A minibinder against a bacterial HMA domain

The starting design is a helical minibinder of 92 residues that rests mainly through its first two helices on its target, an HMA (heavy-metal-associated) domain-containing protein from Pseudomonadota.

Target sequence: MTTLTIPDMHCGKCRASVEAALRGLEQVRDVCFDAEARLAHVIGDASDPTLIAVLNDIGFDAQIQP

Starting design: SNYAAYMLLMLKRYIKDEEIREAFRKSNKEFMKLIREPGDSLSEETERRIRRAMEEFFEEFRRLVEAGEKDLEKYRRIREKFIRRVREILNN

Co-folded model of the target and the binder:
């Protein structure tokens, strides 16, 4: 499980966009959110750079949370 | 009105040059920063106007790519026009 911090994910439309991008990756099996903490928990085999790249593609900064 | 799906389609299908891809990502980032502030409070009419502006920008961007345009300044100019239009819509 990889946890991402996504500072700009503060509305329902933002979360939906992030969710669609992450779930669109073949290597991602599941995503769940802590919207108040602006966290996404990603389950699957996608690498950290792959997760960061897809969010950057749609205009969101993201950081891996250790 | 799924902006993310259209952005990913543009990058997957049309934009291959890495410098041009970065120019497009910058446009996506600037756009998302503008629309996050009002969030879910935008009227249906305002959202429709913004979606139309974004579709026109993606079409202009795609046309430059298909024409083989390499001058990053031309991509910057259409980004600035697009961002200016979105700001104007949000102020109405």
């Amino acid at each position: 499980m990889t946890t991402l911090t996504i500072p700009d994910m503060h509305c329902g439309k933002c979360r939906a966009s992030v969710e669609a991008a992450l779930r669109g990756l073949e290597q991602v099996r599941d995503v769940c959110f802590d919207a108040e903490a602006r966290l996404a928990h990603v389950i699957g085999d996608a690498s950290d750079p792959t997760l960061i790249a897809v969010l950057n593609d749609i205009g969101f900064d993201a950081q891996i949370q250790p | 009105s799924n902006y993310a799906a259209y952005m990913l389609l543009m990058l997957k299908r049309y934009i291959k040059d890495e410098e041009i891809r970065e120019a497009f990502r910058k446009s996506n980032k600037e756009f998302m920063k503008l629309i996050r502030e009002p969030g879910d409070s935008l009227s249906e009419e305002t959202e429709r106007r913004i979606r139309r502006a974004m579709e026109e920008f993606f079409e202009e961007f795609r046309r430059l790519v298909e024409a083989g345009e390499k001058d990053l300044e031309k991509y910057r100019r259409i980004r600035e026009k697009f961002i200016r239009r979105v700001r104007e819509i949000l102020n109405n």

On the binder's first helix, A4, M7 and L8 gather around target I58, while L11 lies against target D57. On the second helix, R25 and N28 also engage D57, and K29, M32 and R36 meet the target's loops at D61, F60 and D8, respectively. Binder D40, in a loop, and E47, on the third helix, both reach target K13.

All structures and binding effects here are computed estimates, untested by experiment. Each candidate adds one binder mutation to the best design so far and is compared with it, and only improvements are carried forward.

The first candidate, L11->R, replaces a first-helix leucine that rests against target D57. If this mutation were made, binding would be expected to suffer. The arginine still touches D57 but forms no salt bridge, and binder L8 loses its contact with that aspartate. Placing opposite charges near each other is apparently not enough to make them pair.

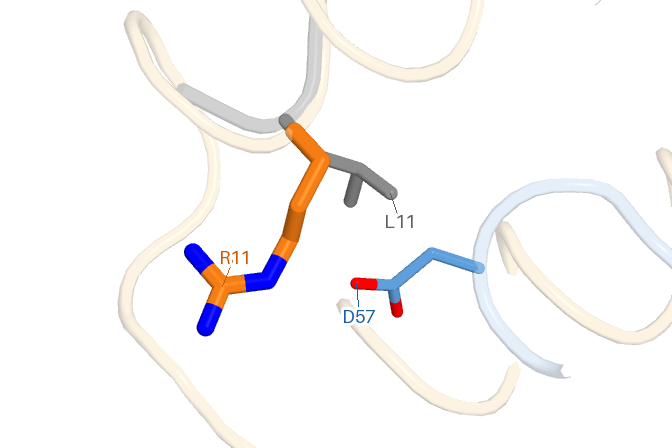
L11->R beside target D57, with the old side chain in gray, the new one in orange and the target in blue. These views use one predicted model apiece and draw its polar contacts as dashes; the text counts only contacts that most of the models share.

L8->V shortens a first-helix side chain that nestles among target A21, V54, D57 and I58. It yields a binder predicted to grip the target less firmly. Valine only grazes V54 and I58, which suggests that it is too short to fill this largely hydrophobic patch.

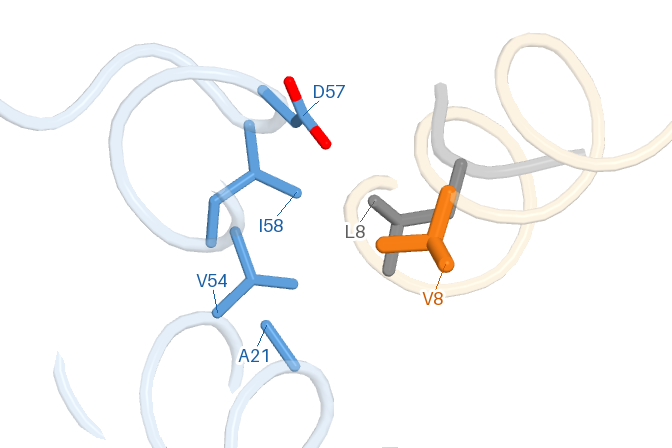
L8->V with target A21, V54, D57 and I58.

L8->F puts an aromatic ring where the leucine meets those same target residues. The predicted effect is that binding gets much weaker. Modeling finds no reliable placement for this binder, so there are no new contacts to interpret. Together with the valine result, this suggests a site that selects for leucine's size and shape.

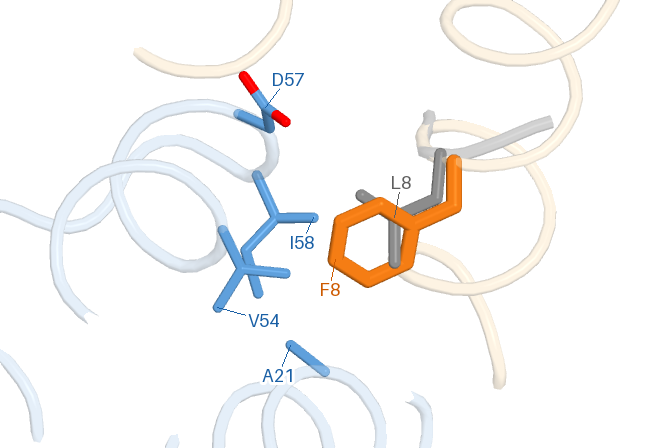
L8->F with target A21, V54, D57 and I58.

E37->Q removes a charge from a second-helix residue with no consistent target contact. With this mutation, binding is expected to stay about the same. The glutamine brushes target C11, while binder L8 loses contact with target V54 and binder D40 loses its hydrogen bonds to the backbone of target G12 and K13. The contacts do not explain why these losses cost so little.

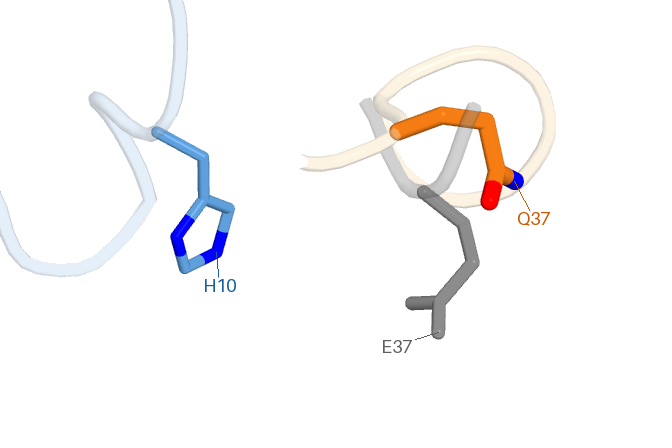
E37->Q with target H10.

K29->W replaces a second-helix lysine that lies against target G59 and forms a salt bridge with target D61. The resulting binder is predicted to grip more firmly. Tryptophan spreads over target N56, G59, F60 and D61 and hydrogen-bonds to the backbone of N56, while binder R36 gains a hydrogen bond to the backbone of G59. Glycine leaves the main chain exposed, so a broad ring with an NH donor can plausibly settle there and more than repay the lost salt bridge. This candidate becomes the best design so far.

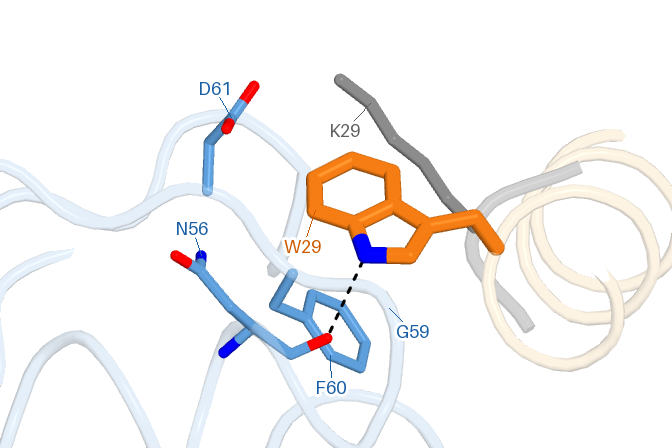
K29->W with target N56, G59, F60 and D61.

With W29 in place, L11->V trims the leucine that touches target D57. Binding is expected to get weaker. Valine keeps that contact, and binder R21 gains a salt bridge to D57, but W29 loses its hydrogen bond to target N56 and its contacts with target F60 and D61. The shorter side chain may let the binder shift, at a cost elsewhere in the interface.

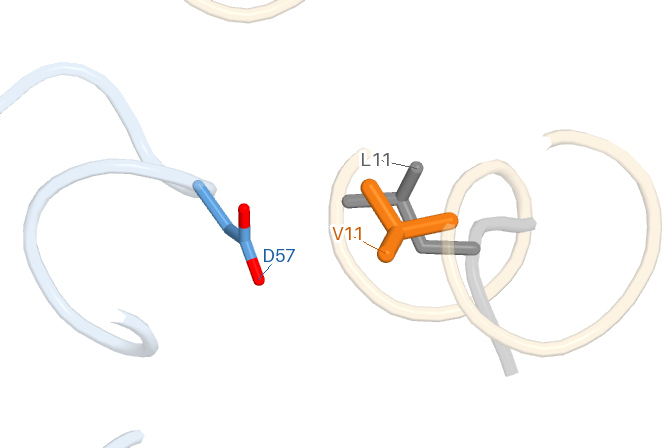
L11->V with target D57.

N28->Q lengthens a second-helix side chain that hydrogen-bonds to the backbone of target D57. If it were made, predicted binding would be severely compromised. No dependable bound arrangement emerges. Both residues carry an amide, so the likely problem is geometry: a backbone partner has little freedom to adjust to an extra methylene group.

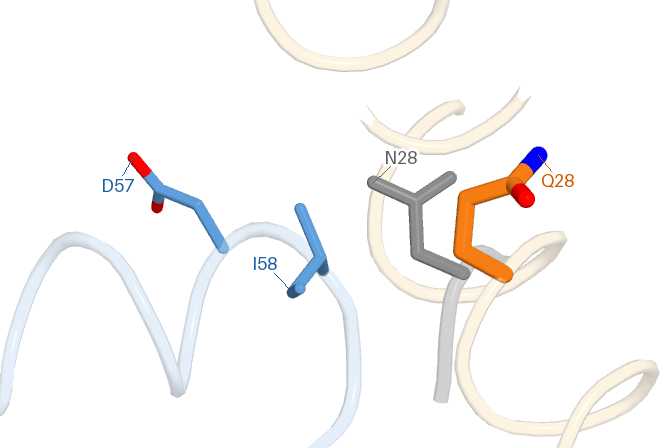
N28->Q with target D57 and I58.

R25->Q neutralizes the second-helix arginine that forms a salt bridge with target D57. It yields a binder modeled to hold the target far less firmly. Glutamine still hydrogen-bonds to D57, which suggests that a neutral polar contact cannot stand in for the charge pair.

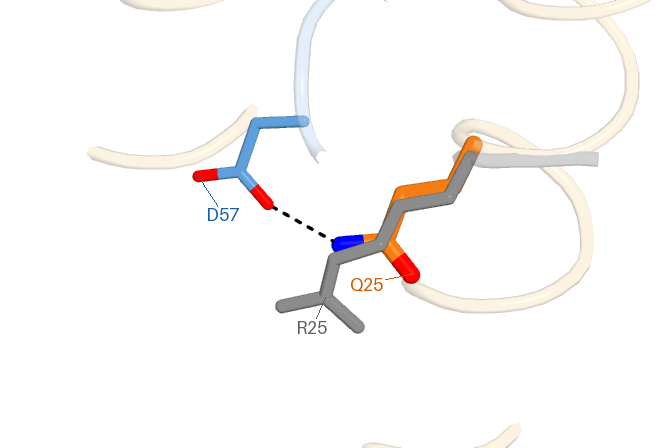
R25->Q with target D57.

M7->E introduces an acid where a first-helix methionine leans on target I58. Binding is predicted to get much weaker. The binder can no longer be placed with confidence. A carboxylate is costly to strip of water, and an isoleucine presumably offers nothing in return.

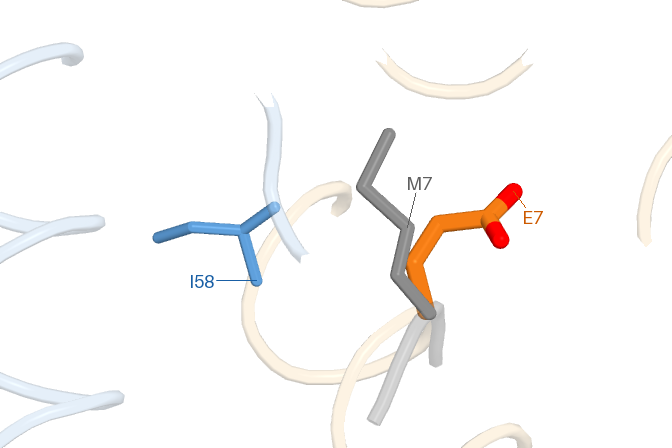
M7->E with target I58.

K16->E reverses a charge at a binder loop position that makes no lasting contact with the target. Binding is expected to be essentially untouched. The glutamate also stays clear of the target, which likely explains why either charge serves.

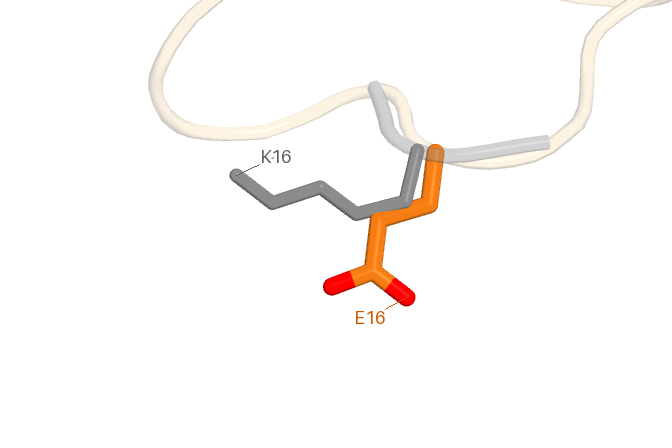
K16->E, with no target residue near enough to be drawn.

R36->Y replaces a second-helix arginine that lies against target D8, H10 and C14, forms a salt bridge with D8, and takes part in hydrogen bonds with H10 and the backbone of target G59. This binder is predicted to grip far less firmly. Tyrosine preserves both hydrogen bonds and touches target D8, C14 and F60, but the salt bridge is gone and binder W29 loses contact with F60. Binder K33 pairs with D8 instead, apparently without making up for the arginine.

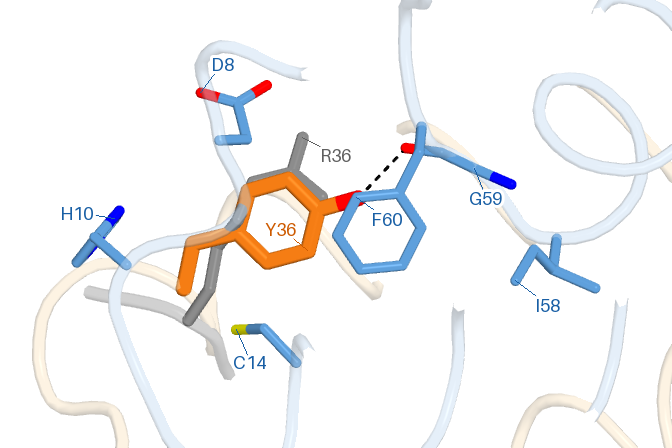
R36->Y with target D8, H10, C14, I58, G59 and F60.

N28->P puts proline in place of the asparagine bonded to the backbone of target D57. Binding is expected to get much weaker. The modeled complex is too uncertain to read, but proline cannot donate the hydrogen bond and may also distort the second helix.

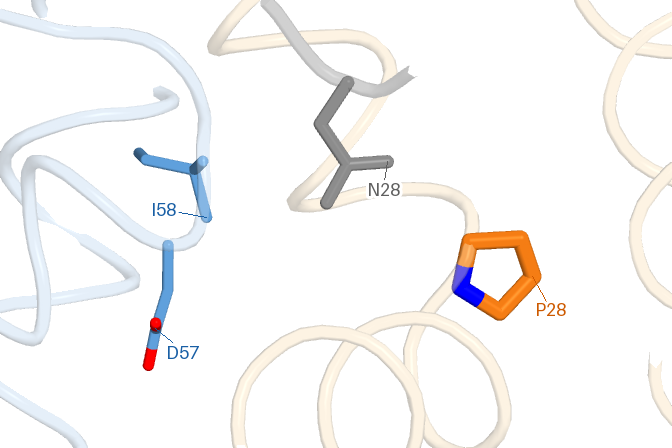
N28->P laid onto the earlier design's pose, with target D57 and I58.

R36->E reverses the charge of the arginine paired with target D8. If this mutation were made, binding would be expected to suffer greatly. Glutamate still touches target D8, H10 and C14 and hydrogen-bonds to H10, but its negative charge now sits close to that of D8. Repulsion likely adds to the cost of the lost salt bridge, even though binder K33 again pairs with D8. Binder W29 also loses its hydrogen bond to target N56.

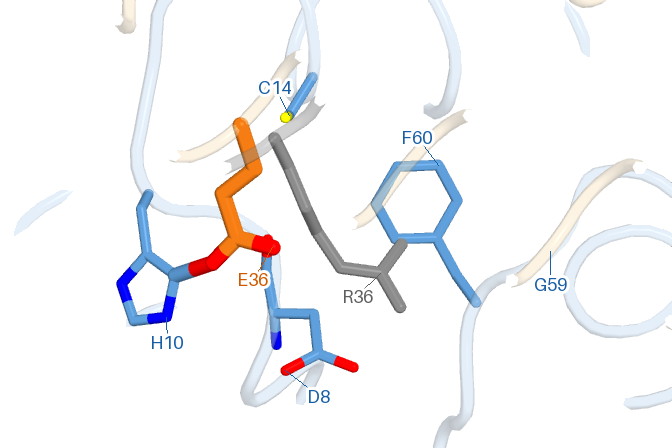
R36->E with target D8, H10, C14, G59 and F60.

R36->V places a small hydrophobic residue where arginine spans target D8, H10, C14 and G59. It yields a binder with a far looser predicted grip. Valine touches target D8, H10, C14 and F60 but makes no polar bonds, and binder W29 loses much of its hold. Packing alone seems insufficient here, even with binder K33 once more bridging to D8.

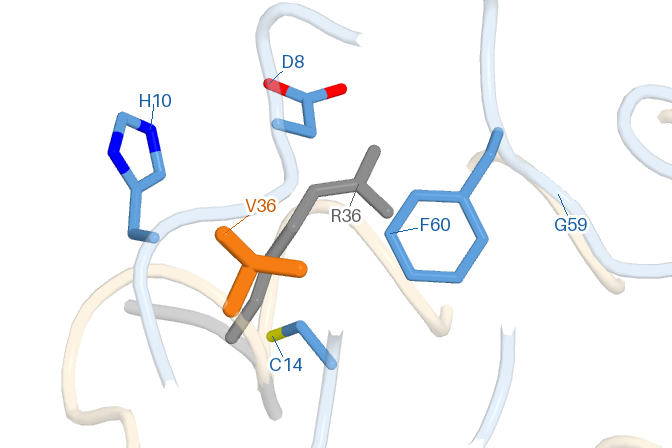
R36->V with target D8, H10, C14, G59 and F60.

R36->W exchanges the same partner of target D8 for the largest aromatic residue. The predicted effect is that binding gets much weaker. Tryptophan covers target D8, C14, G59 and F60 without a salt bridge or hydrogen bond, and binder W29 loses its bond to target N56 and its contact with F60. Taken together, the replacements suggest that this site needs arginine's combination of positive charge, reach and hydrogen bonding.

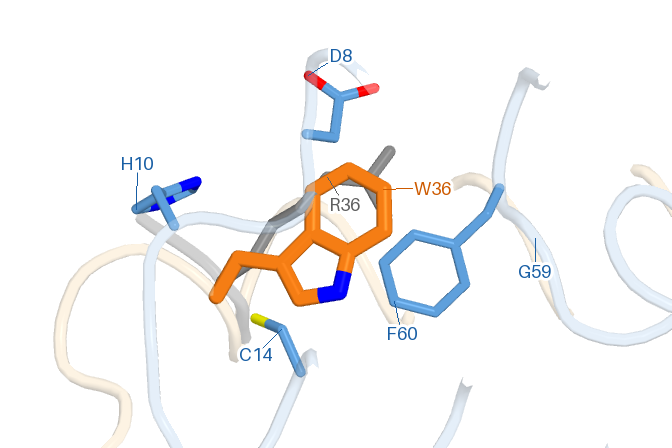
R36->W with target D8, H10, C14, G59 and F60.

R25->F substitutes a nonpolar ring for the arginine paired with target D57. Binding is expected to be badly compromised. No trustworthy placement on the target is found. As with glutamine, the missing positive charge is a likely cause, and phenylalanine cannot offer a conventional hydrogen bond either.

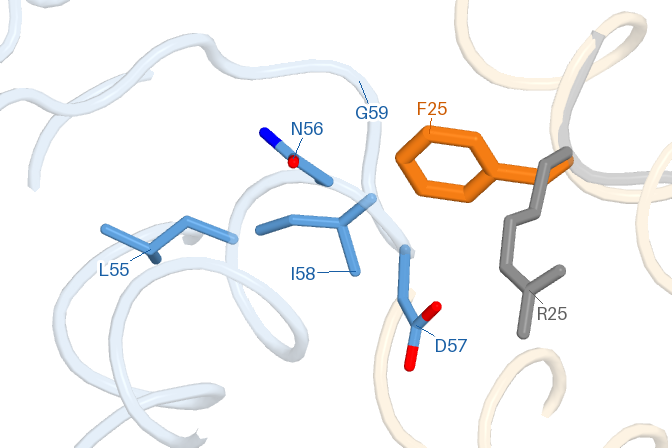
R25->F laid onto the earlier design's pose, with target L55, N56, D57, I58 and G59.

A4->V enlarges a first-helix alanine that sits against target S17 and I58. The binder is predicted to grip about as firmly as before. Valine keeps both contacts and adds target A21, so there seems to be room for a little more bulk but no clear reward for it. Alanine stays.

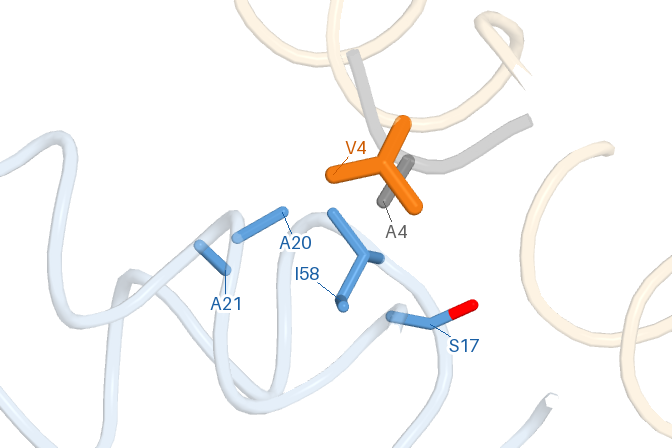
A4->V with target S17, A20, A21 and I58.

M7->N puts a short polar side chain where methionine touches target I58. Binding is expected to get much weaker. Modeling does not settle on a convincing complex. Since neutral asparagine and charged glutamate both fare badly, the common cause is probably the loss of hydrophobic cover for I58.

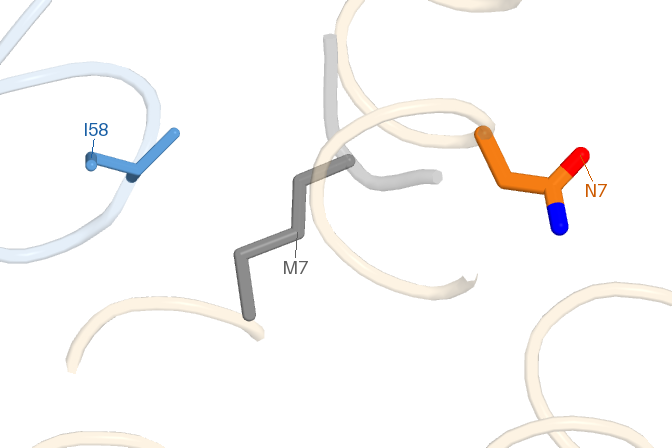
M7->N laid onto the earlier design's pose, with target I58.

P38->K replaces a proline near the end of the second helix that has no stable target contact. If this mutation were made, binding would be expected to improve. The lysine does not engage the target either, although binder N28 gains a contact with target I58. Direct contacts do not explain the gain, but removing proline may let the helix settle more favorably. The mutation is kept.

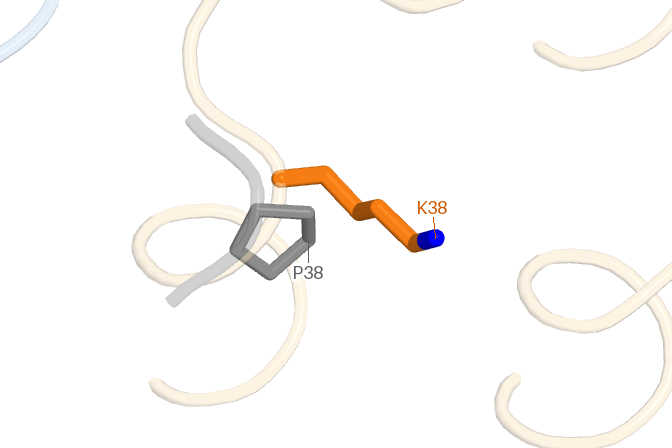
P38->K, with no target residue near enough to be drawn.

The best design overall is K29->W/P38->K. It is predicted to bind far better than the starting design, and its interface is modeled with confidence.

Final design: SNYAAYMLLMLKRYIKDEEIREAFRKSNWEFMKLIREKGDSLSEETERRIRRAMEEFFEEFRRLVEAGEKDLEKYRRIREKFIRRVREILNN

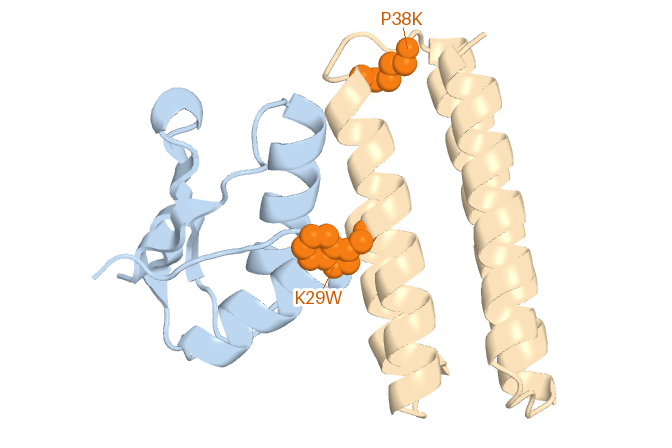
The whole final complex, with the target in pale blue, the binder in pale orange and the side chains of K29->W/P38->K as orange spheres.

The predictions favor a binder that covers the patch around target I58 with well-fitted hydrophobic side chains: methionine at binder position 7, leucine at 8 and 11, and alanine or valine at 4. Around this patch they favor binder R25 and R36 as salt-bridge partners for target D57 and D8, and binder N28 for its hydrogen bond to the backbone of D57. Tryptophan is preferred to lysine at binder position 29, over the target's G59 loop, and lysine to proline at 38, probably for an indirect reason. Binder M32, I35, D40 and E47 also touch the target in the final model, but no candidate tests their importance.

The changes to avoid in the binder, by these predictions, are polar residues at 7, a smaller or bulkier residue at 8, arginine or valine at 11, a longer amide or proline at 28, and loss of the positive charge at 25 or 36. The charge changes tried at 16 and 37, which lie outside the main contacts, make little predicted difference.